# Reading the interface between a minibinder and a YbaK domain

The surface covered by this binder runs from a helix, through a short loop, and along the edge of a β-strand. It offers backbone groups for hydrogen bonding, a few nonpolar side chains and several acidic ones. It belongs to a bacterial YbaK/aminoacyl-tRNA synthetase-associated domain-containing protein.

Target sequence: MILERIRELLTTHELPFCELHHPPTRTSRDSARERGEPLEIGGKALLIKVDDRFALFVLSAARRLDSKALRRSVGARKSRFATPEELAALTGGLVPGSVPPFGEPILPFPLIADASVLANARIAFNAGSLTDSIVLATADWAKVARPRVLEFTTTP

Starting minibinder, 92 residues: SISEKDKKVFQKVFNLMHEYRKVRWKNEKELREAREKVRKAVREFKKELSDEYEISVTFKRLSKDVDQAVIEIVHKKTGNIALMYTFAREAN

Structure prediction before any mutation:
């Protein structure tokens, strides 16, 4: 299970974290409410097809994806979201909103984070389900997730 | 909504997690003392929290060199759970 793999990764690196169990959350605002955390520390992980390859893009839940900036930042001509069916097939059953901000070896994708994520002292995310969240220091998350950091968002 | 009293206790729990992460024990006695210090703090937090919450702590030796503390807070009415993991390490 994705949650157990993330817990193991963080434990192996001796990184403090909070694991929350709550009713299902389907929006970033619902997640912030159920976690009792500010919206902006929500790390929203999106599976996006850039040209012929999928990658995970992570942004602050308080920001909006800028598709043009995204394509420029990775040098892609085309981009689109994975469909829910593609997401499930490529991740072993994850649904939209449940994707954690982790690439290899947790999920088989490159991981790219927007600078807005790094601007927050902590990151909160759904960890492979709509009922389970993890919160930890952003610096600790970056140490183990090792994202490429780019700028691909704008304010709403 | 979380009361200001409970918010203050949650901040103390957060601080306790970070203090435990700084622990570097030289022998088993020092580890036992560090664990007991956390247990004492959690007992005080239990008195300070409103009746809406329960709090507890458990410890697990992960290896010769690493000890894990997990502080659990349960919201009684909703059943929502927070598990806060932190780690102490043996001194070189």
């Amino acid at each position: 299970m994705i949650l157990e793999r993330i817990r193991e990764l963080l434990t192996t690196h001796e990184l403090p974290f909070c694991e929350l169990h709550h009713p299902p959350t389907r929006t970033s605002r619902d997640s912030a409410r159920e976690r009792g955390e500010p919206l902006e520390i929500g790390g929203k992980a999106l599976l996006i097809k850039v040209d012929d390859r999928f990658a995970l893009f992570v942004l602050s839940a308080a920001r909006r994806l800028d598709s043009k900036a995204l394509r420029r930042s990775v040098g892609a001509r085309k981009s689109r979201f994975a469909t829910p069916e593609e997401l499930a097939a490529l991740t072993g059953g994850l649904v939209p909103g449940s994707v954690p901000p982790f690439g290899e070896p947790i999920l088989p994708f490159p991981l790219i984070a927007d600078a807005s994520v790094l601007a927050n002292a902590r990151i909160a995310f759904n960890a492979g389900s709509l009922t389970d969240s993890i919160v930890l220091a952003t610096a600790d998350w970056a140490k183990v997730a090792r994202p490429r950091v780019l700028e691909f968002t704008t304010t709403p | 909504s979380i009361s200001e009293k409970d918010k203050k206790v949650f901040q103390k729990v957060f601080n306790l997690m970070h203090e435990y992460r700084k622990v570097r024990w030289k022998n088993e006695k020092e580890l036992r003392e560090a664990r007991e210090k956390v247990r004492k703090a959690v007992r005080e937090f239990k008195k300070e929290l409103s009746d809406e919450y329960e709090i507890s702590v458990t410890f697990k030796r992960l290896s010769k060199d690493v000890d894990q503390a997990v502080i659990e807070i349960v919201h009684k009415k909703t059943g929502n759970i927070a598990l806060m993991y932190t780690f102490a390490r043996e001194a070189n």

All structures and binding outcomes here are computed predictions, and none comes from an experiment.

The binder's third strand pairs with the target's edge strand, making backbone hydrogen bonds to target Phe17, Glu19 and His21. From the binder's first helix, Arg21 forms a salt bridge with target Asp140.

Each design below mutates the binder and is compared with the working design, the best so far. The starting sequence holds that role until something surpasses it.

## 1. I81V and T86G

Problem: What happens when two side chains on the binder's third strand shrink, through I81V and T86G?

Solution: Predicted affinity is much lower. Binder Ile81 originally makes a backbone hydrogen bond to target His21, while Thr86 grazes target Pro16. The variant cannot be placed reliably on the target, so its contacts offer no explanation.

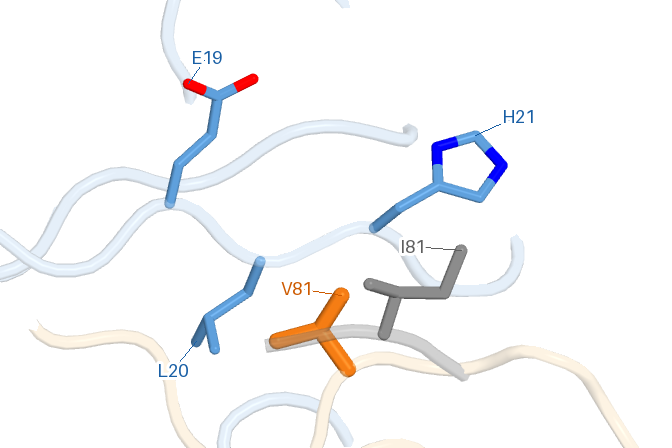
I81V overlaid on the earlier pose near target Glu19, Leu20 and His21, with the old side chain gray, the new one orange and target residues blue. These views use one predicted model apiece and draw its polar contacts as dashes; some don't hold up in repeat predictions, and the text doesn't count them.

## 2. L62M and R89M

Problem: How does methionine fare on the first and third strands, as L62M and R89M?

Solution: The pair lowers predicted affinity sharply, and no dependable pose emerges. Binder Leu62 only brushes target Thr11, but Arg89 forms a salt bridge with target Glu14. Uncharged methionine cannot supply that bridge, a plausible cost, though neither mutation is tested alone.

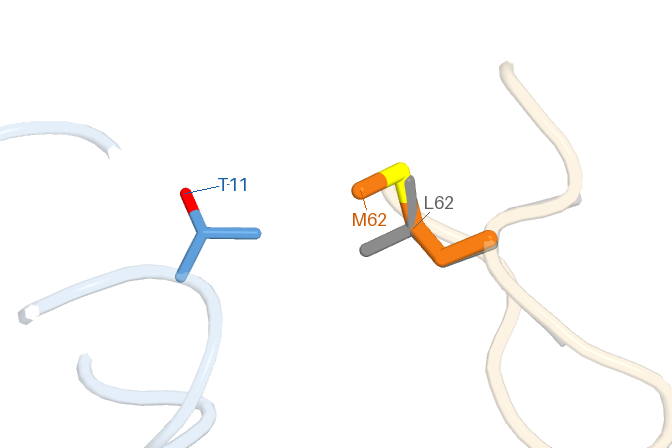
L62M overlaid on the earlier pose beside target Thr11.

## 3. L83P and F87L

Problem: What do L83P and F87L do to the pairing strand?

Solution: Predicted affinity ends up far lower. In the working design, Leu83 rests against target Glu19 and bonds to its backbone, while Phe87 lies across target Thr11, Glu14 and Leu15. Proline constrains a backbone and leucine offers less surface than a ring, but the new pose is too uncertain to show which matters.

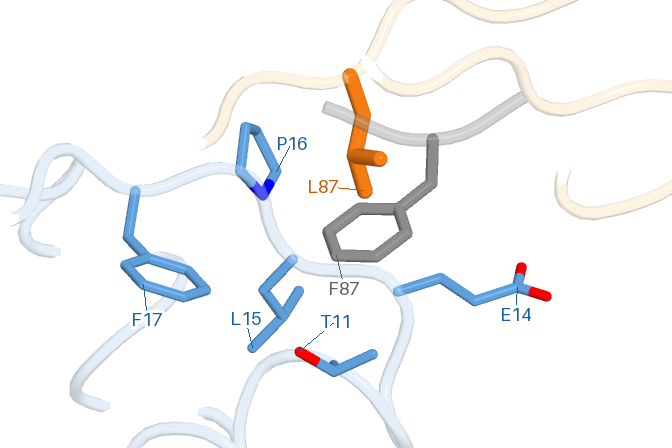
F87L with target Thr11, Glu14, Leu15, Pro16 and Phe17.

## 4. N80L and M84Q

Problem: What if one third-strand position becomes nonpolar and another polar, with N80L and M84Q?

Solution: The result is much lower predicted affinity, with no trustworthy pose. Binder Asn80 starts against target His22, and Met84 against target Cys18. Glutamine's amide may suit the cysteine less well than methionine does, but N80L could equally be responsible.

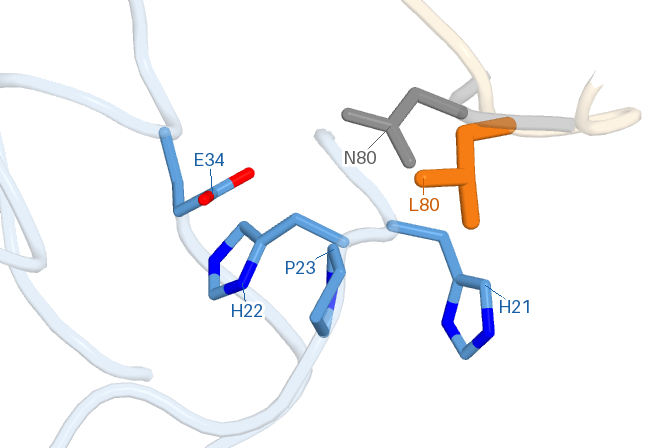
N80L overlaid on the earlier pose among target His21, His22, Pro23 and Glu34.

## 5. V66F and I81V

Problem: How does the binder respond to V66F on its second strand and I81V on its third?

Solution: Predicted affinity is lower. Binder Phe66 keeps valine's contact with target Glu14 and also reaches Thr11. Binder Val81 keeps the backbone bond to target His21 and now leans against that residue, while Tyr85 loses its hydrogen bond to target Glu19. Added contact evidently does not guarantee a better prediction.

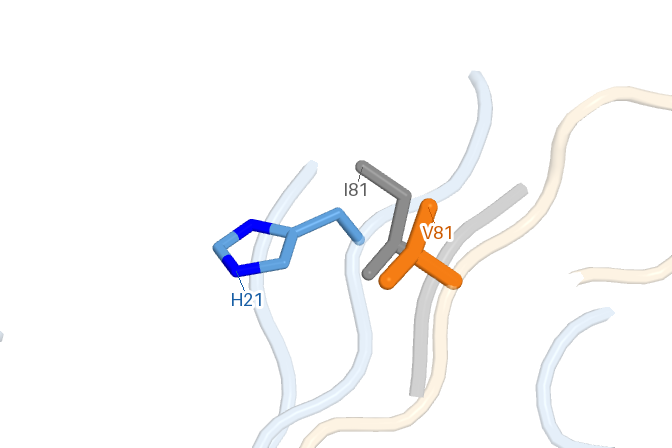
I81V beside target His21.

## 6. A82V and Y85N

Problem: What comes of enlarging one third-strand residue and shrinking another, with A82V and Y85N?

Solution: This design has far lower predicted affinity. Binder Val82 settles against target Leu20, which alanine only skims. Asn85 keeps the backbone bond and contact with target Phe17, but lacks tyrosine's reach to target Arg7 and Glu19. Binder Leu83 also stops resting against Glu19. The strands stay paired, so thinner side-chain coverage may explain the drop.

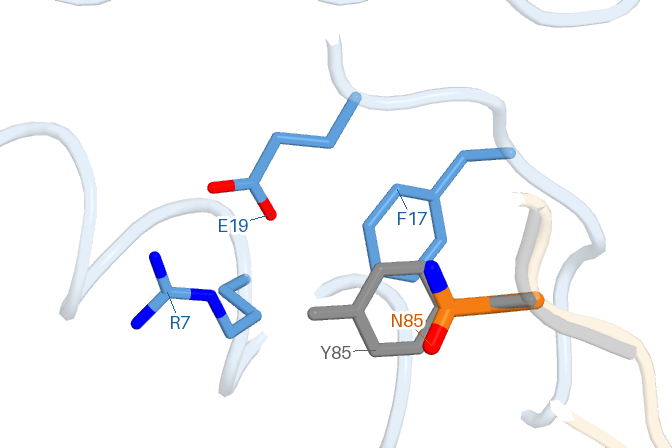
Y85N with target Arg7, Phe17 and Glu19.

## 7. L83F and F87S

Problem: What is the effect of moving an aromatic ring along the strand, with L83F and F87S?

Solution: Predicted affinity falls a long way. Binder Phe83 retains the backbone bond to target Glu19 but shifts its packing to target His21. Ser87 touches target Glu14, giving up the ring's contacts with Thr11 and Leu15. Binder Gln68 gains a hydrogen bond to target Thr11, while Tyr85 loses its bond to Glu19. Serine is probably too small to cover the ring's patch.

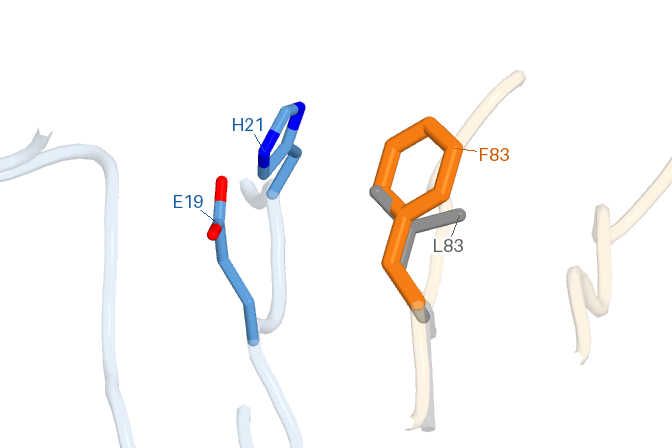
L83F beside target Glu19 and His21.

## 8. L83V and Y85I

Problem: How do the β-branched mutations L83V and Y85I perform in the third strand?

Solution: They give much lower predicted affinity. Both keep their backbone bonds, but binder Val83 no longer rests against target Glu19. Ile85 touches target Phe17 without reaching Arg7 or Glu19, and binder Thr86 moves against target Pro16. β-branched residues generally favor strands, yet here that seems not to make up for their shorter reach.

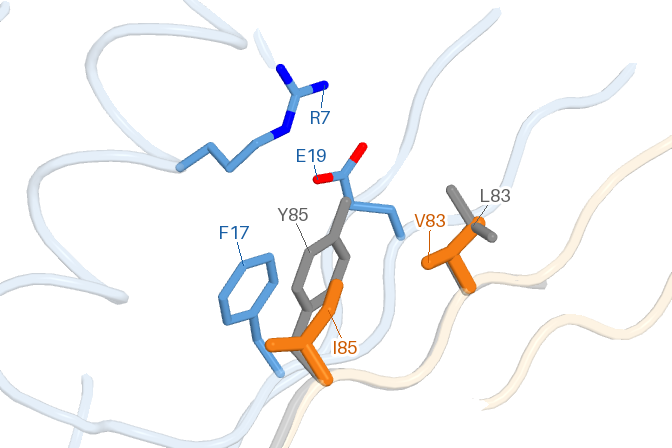
Y85I and L83V with target Arg7, Phe17 and Glu19.

## 9. T86G and E90K

Problem: What follows when T86G accompanies a charge reversal in the nearby loop, E90K?

Solution: Predicted affinity is again far lower, and the binder's placement is uncertain. Its original Thr86 only grazes target Pro16, and Glu90 has no lasting contact with the target. Such slight involvement does not explain so large a change, and the working design is still the starting sequence.

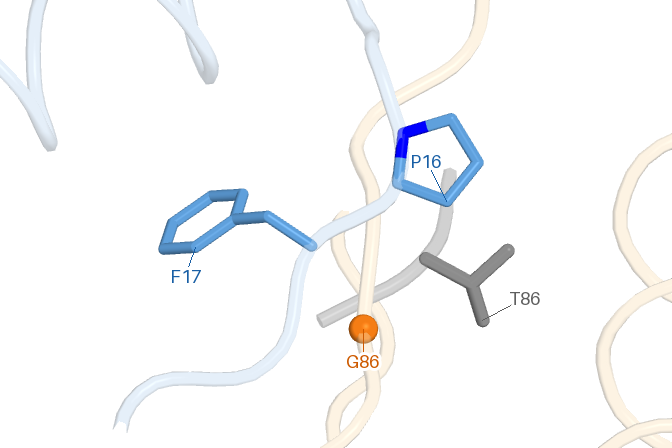
T86G overlaid on the earlier pose near target Pro16 and Phe17.

## 10. S1D and M84F

Problem: What do S1D at the binder's N-terminus and M84F in its third strand produce?

Solution: Together they lower predicted affinity greatly. Binder Ser1 makes no persistent contact, whereas Asp1 approaches the similarly negative target Glu34. Phe84 loses methionine's contact with target Cys18 and only brushes target Phe17, and binder Tyr85 leaves target Arg7. A rigid ring may fit beside the cysteine less easily than a flexible chain, though the two mutations' effects cannot be separated.

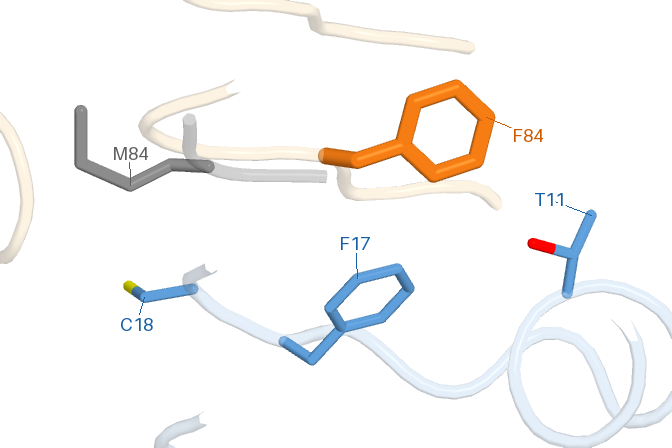
M84F with target Thr11, Phe17 and Cys18.

## 11. I81M and L83P

Problem: How does the pairing strand handle I81M together with L83P?

Solution: Predicted affinity is essentially unchanged, so the working design stays. Binder Met81 keeps the backbone bond to target His21. Pro83 still touches target Glu19 and bonds to its backbone, presumably through its carbonyl, since proline has no amide hydrogen.

Binder Tyr85 loses its contact with target Arg7 and its hydrogen bond to Glu19. Meanwhile, in the binder's first helix, Lys7 meets target Gly36 and Phe14 meets target Arg122 and Leu136. These changes may offset each other. Proline's tolerance here also casts suspicion on F87L in design 3.

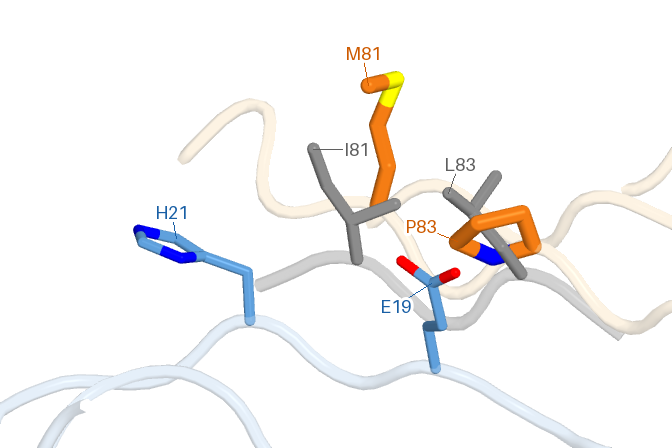
L83P and I81M beside target Glu19 and His21.

## 12. L83R and F87L

Problem: What happens with a positive charge from L83R, combined with F87L?

Solution: Predicted affinity comes out much lower. Binder Arg83 keeps the backbone bond to target Glu19 and adds a salt bridge to it. Leu87 still touches target Thr11 and Glu14 but misses Leu15. An exposed salt bridge often contributes little because water competes for both charges, so it may not repay the lost nonpolar contact.

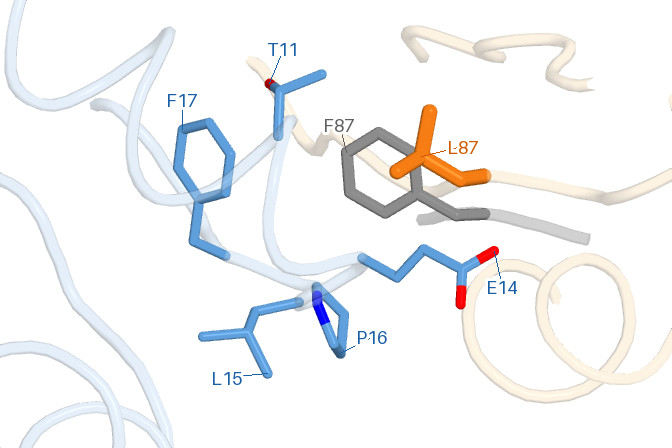
F87L alongside target Thr11, Glu14, Leu15, Pro16 and Phe17.

## 13. N80K and L83F

Problem: How do two larger third-strand side chains, N80K and L83F, affect the design?

Solution: A steep fall in predicted affinity follows. The original Asn80 and Leu83 sit against target His22 and Glu19, respectively, but the variant has no reliable pose to compare. Both mutations of Asn80 accompany this kind of result, although each comes with another change.

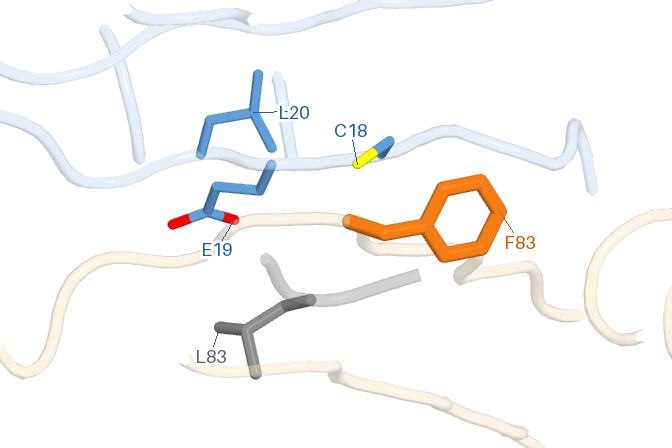
L83F overlaid on the earlier pose near target Cys18, Glu19 and Leu20.

## 14. L83P and F87K

Problem: What does L83P give when its partner is F87K?

Solution: Predicted affinity is far lower, and the binding arrangement is unresolved. Since proline opposite target Glu19 is tolerated in design 11, F87K is the likelier cause. Lysine might seem a match for target Glu14, but it lacks the flat face that binder Phe87 spreads over target Thr11 and Leu15.

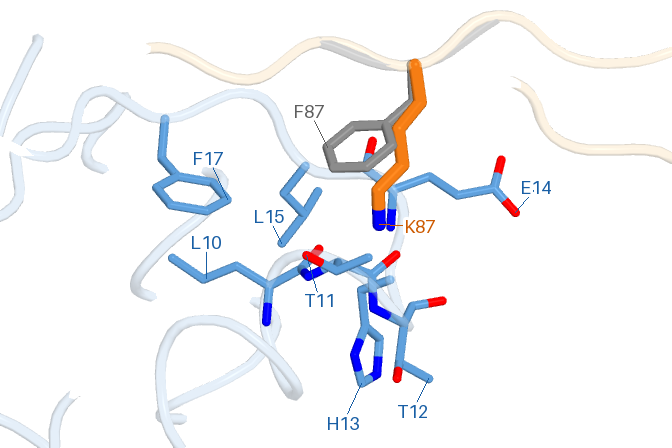
F87K overlaid on the earlier pose near target residues Leu10 through Leu15 and Phe17.

## 15. R21H and F87N

Problem: What results from R21H in the first helix and F87N in the third strand?

Solution: This combination has much lower predicted affinity. Binder His21, shorter than arginine and mostly uncharged, still touches target Pro16 but loses the salt bridge to target Asp140. Asn87 keeps only the contact with target Glu14, and binder Val66 moves off that residue. Both the lost charge pair and the lost ring could contribute.

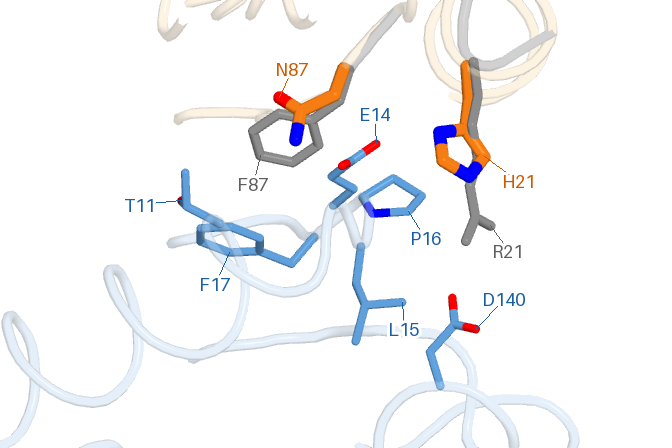
F87N and R21H with target Thr11, Glu14, Leu15, Pro16, Phe17 and Asp140.

## 16. I81T and L83E

Problem: What if two nonpolar residues in the third strand turn polar, through I81T and L83E?

Solution: Predicted affinity is higher, and this becomes the working design. Binder Thr81 and Glu83 keep the backbone bonds to target His21 and Glu19. However, Glu83 trades leucine's packing for a negative charge near Glu19, and binder Tyr85 loses its hydrogen bond to that residue. Threonine suits an exposed strand, but the contacts do not explain the gain, and neither mutation can take sole credit.

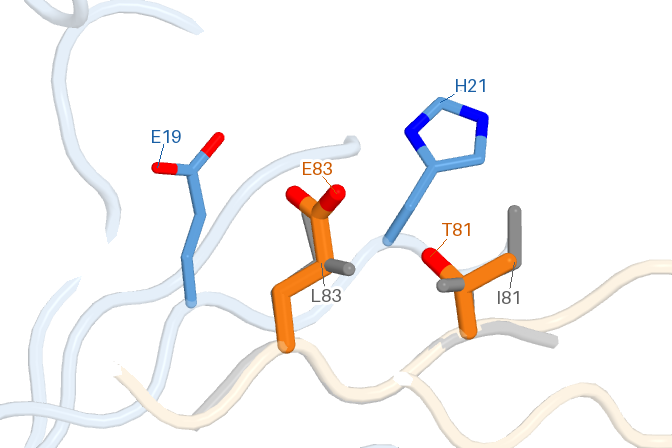
L83E and I81T beside target Glu19 and His21.

## 17. E83Y and F87L

Problem: How does the new working design respond to E83Y and F87L?

Solution: Predicted affinity is much lower, so both are discarded. Binder Tyr83 removes the neighboring negative charge, keeps the backbone bond to target Glu19 and leans on target His21. Leu87 again misses target Leu15, and binder Val66 leaves target Glu14. In the binder's helix, Phe14, Met17 and His18 gain contacts with target Arg122, Phe17 and Pro16, respectively. Those gains apparently fall short, consistent with a need for the ring at position 87.

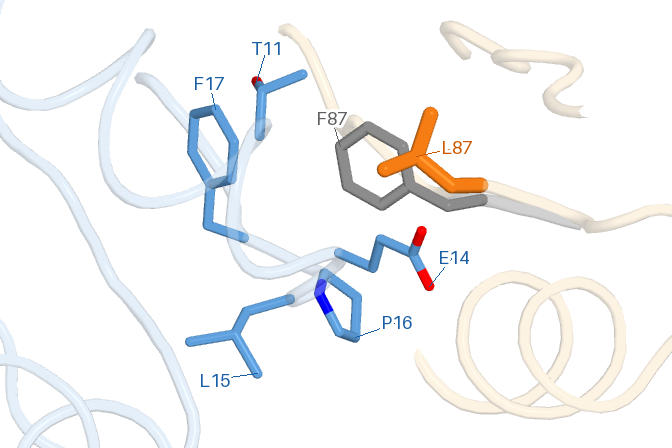
F87L among target Thr11, Glu14, Leu15, Pro16 and Phe17.

## 18. S1D and T86G

Problem: What do S1D and T86G do on top of I81T and L83E?

Solution: They give higher predicted affinity and join the working design. Binder Asp1 now rests against the positively charged target Arg33, where serine has no regular contact. Gly86 gives up threonine's light touch on target Pro16. Binder Lys7 meets target Gly36, and Phe14 meets target Arg122 and Leu136.

Broader helix contact may help, although the same contacts appear in design 11 without a gain. Each mutation also appears in earlier designs with much lower predicted affinity, so their value seems to depend on context.

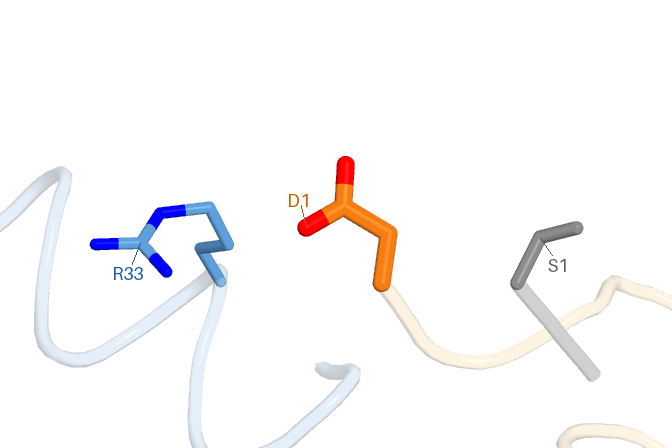
S1D beside target Arg33.

## The resulting binder

Design 18 is the best overall, carrying S1D, I81T, L83E and T86G. Its interface is modelled with confidence, and its predicted affinity is higher than that of the starting sequence.

Final sequence: DISEKDKKVFQKVFNLMHEYRKVRWKNEKELREAREKVRKAVREFKKELSDEYEISVTFKRLSKDVDQAVIEIVHKKTGNTAEMYGFAREAN

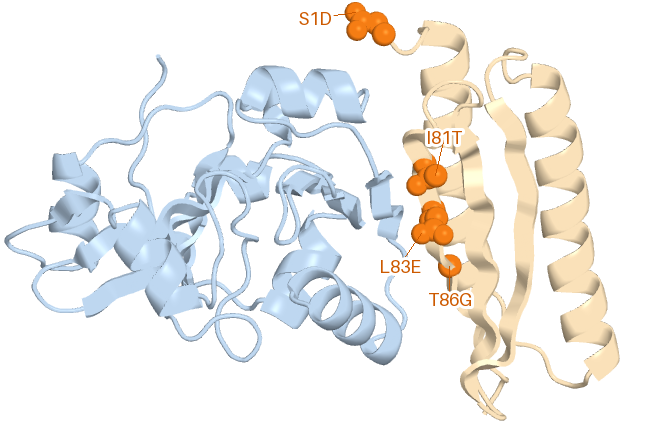
The whole final complex, with the target pale blue, the binder pale orange and side chains that differ from the start shown as orange spheres.

## What this target wants

The predictions favor a binder strand whose positions 81, 83 and 85 bond to the backbone of target His21, Glu19 and Phe17. Polar side chains, threonine and glutamate, do best at 81 and 83, even though charge matching would suggest otherwise.

Beside that pairing, they favor phenylalanine at 87, covering target Thr11, Glu14, Leu15 and Phe17. Every design with leucine, serine, asparagine or lysine there has much lower predicted affinity. Tyrosine at 85 against target Phe17 and flexible methionine at 84 against target Cys18 also look worth keeping, as do arginines at 21 and 89 for target Asp140 and Glu14. In the best model, the binder's N-terminus and first helix extend the interface to target Arg33, Gly36, Arg122 and Leu136.

The predictions discourage shrinking the aromatic residues at 85 and 87, replacing Asn80 or Met84, or giving up existing salt bridges for contacts elsewhere. Because every design changes two residues at once, each of these preferences remains an inference.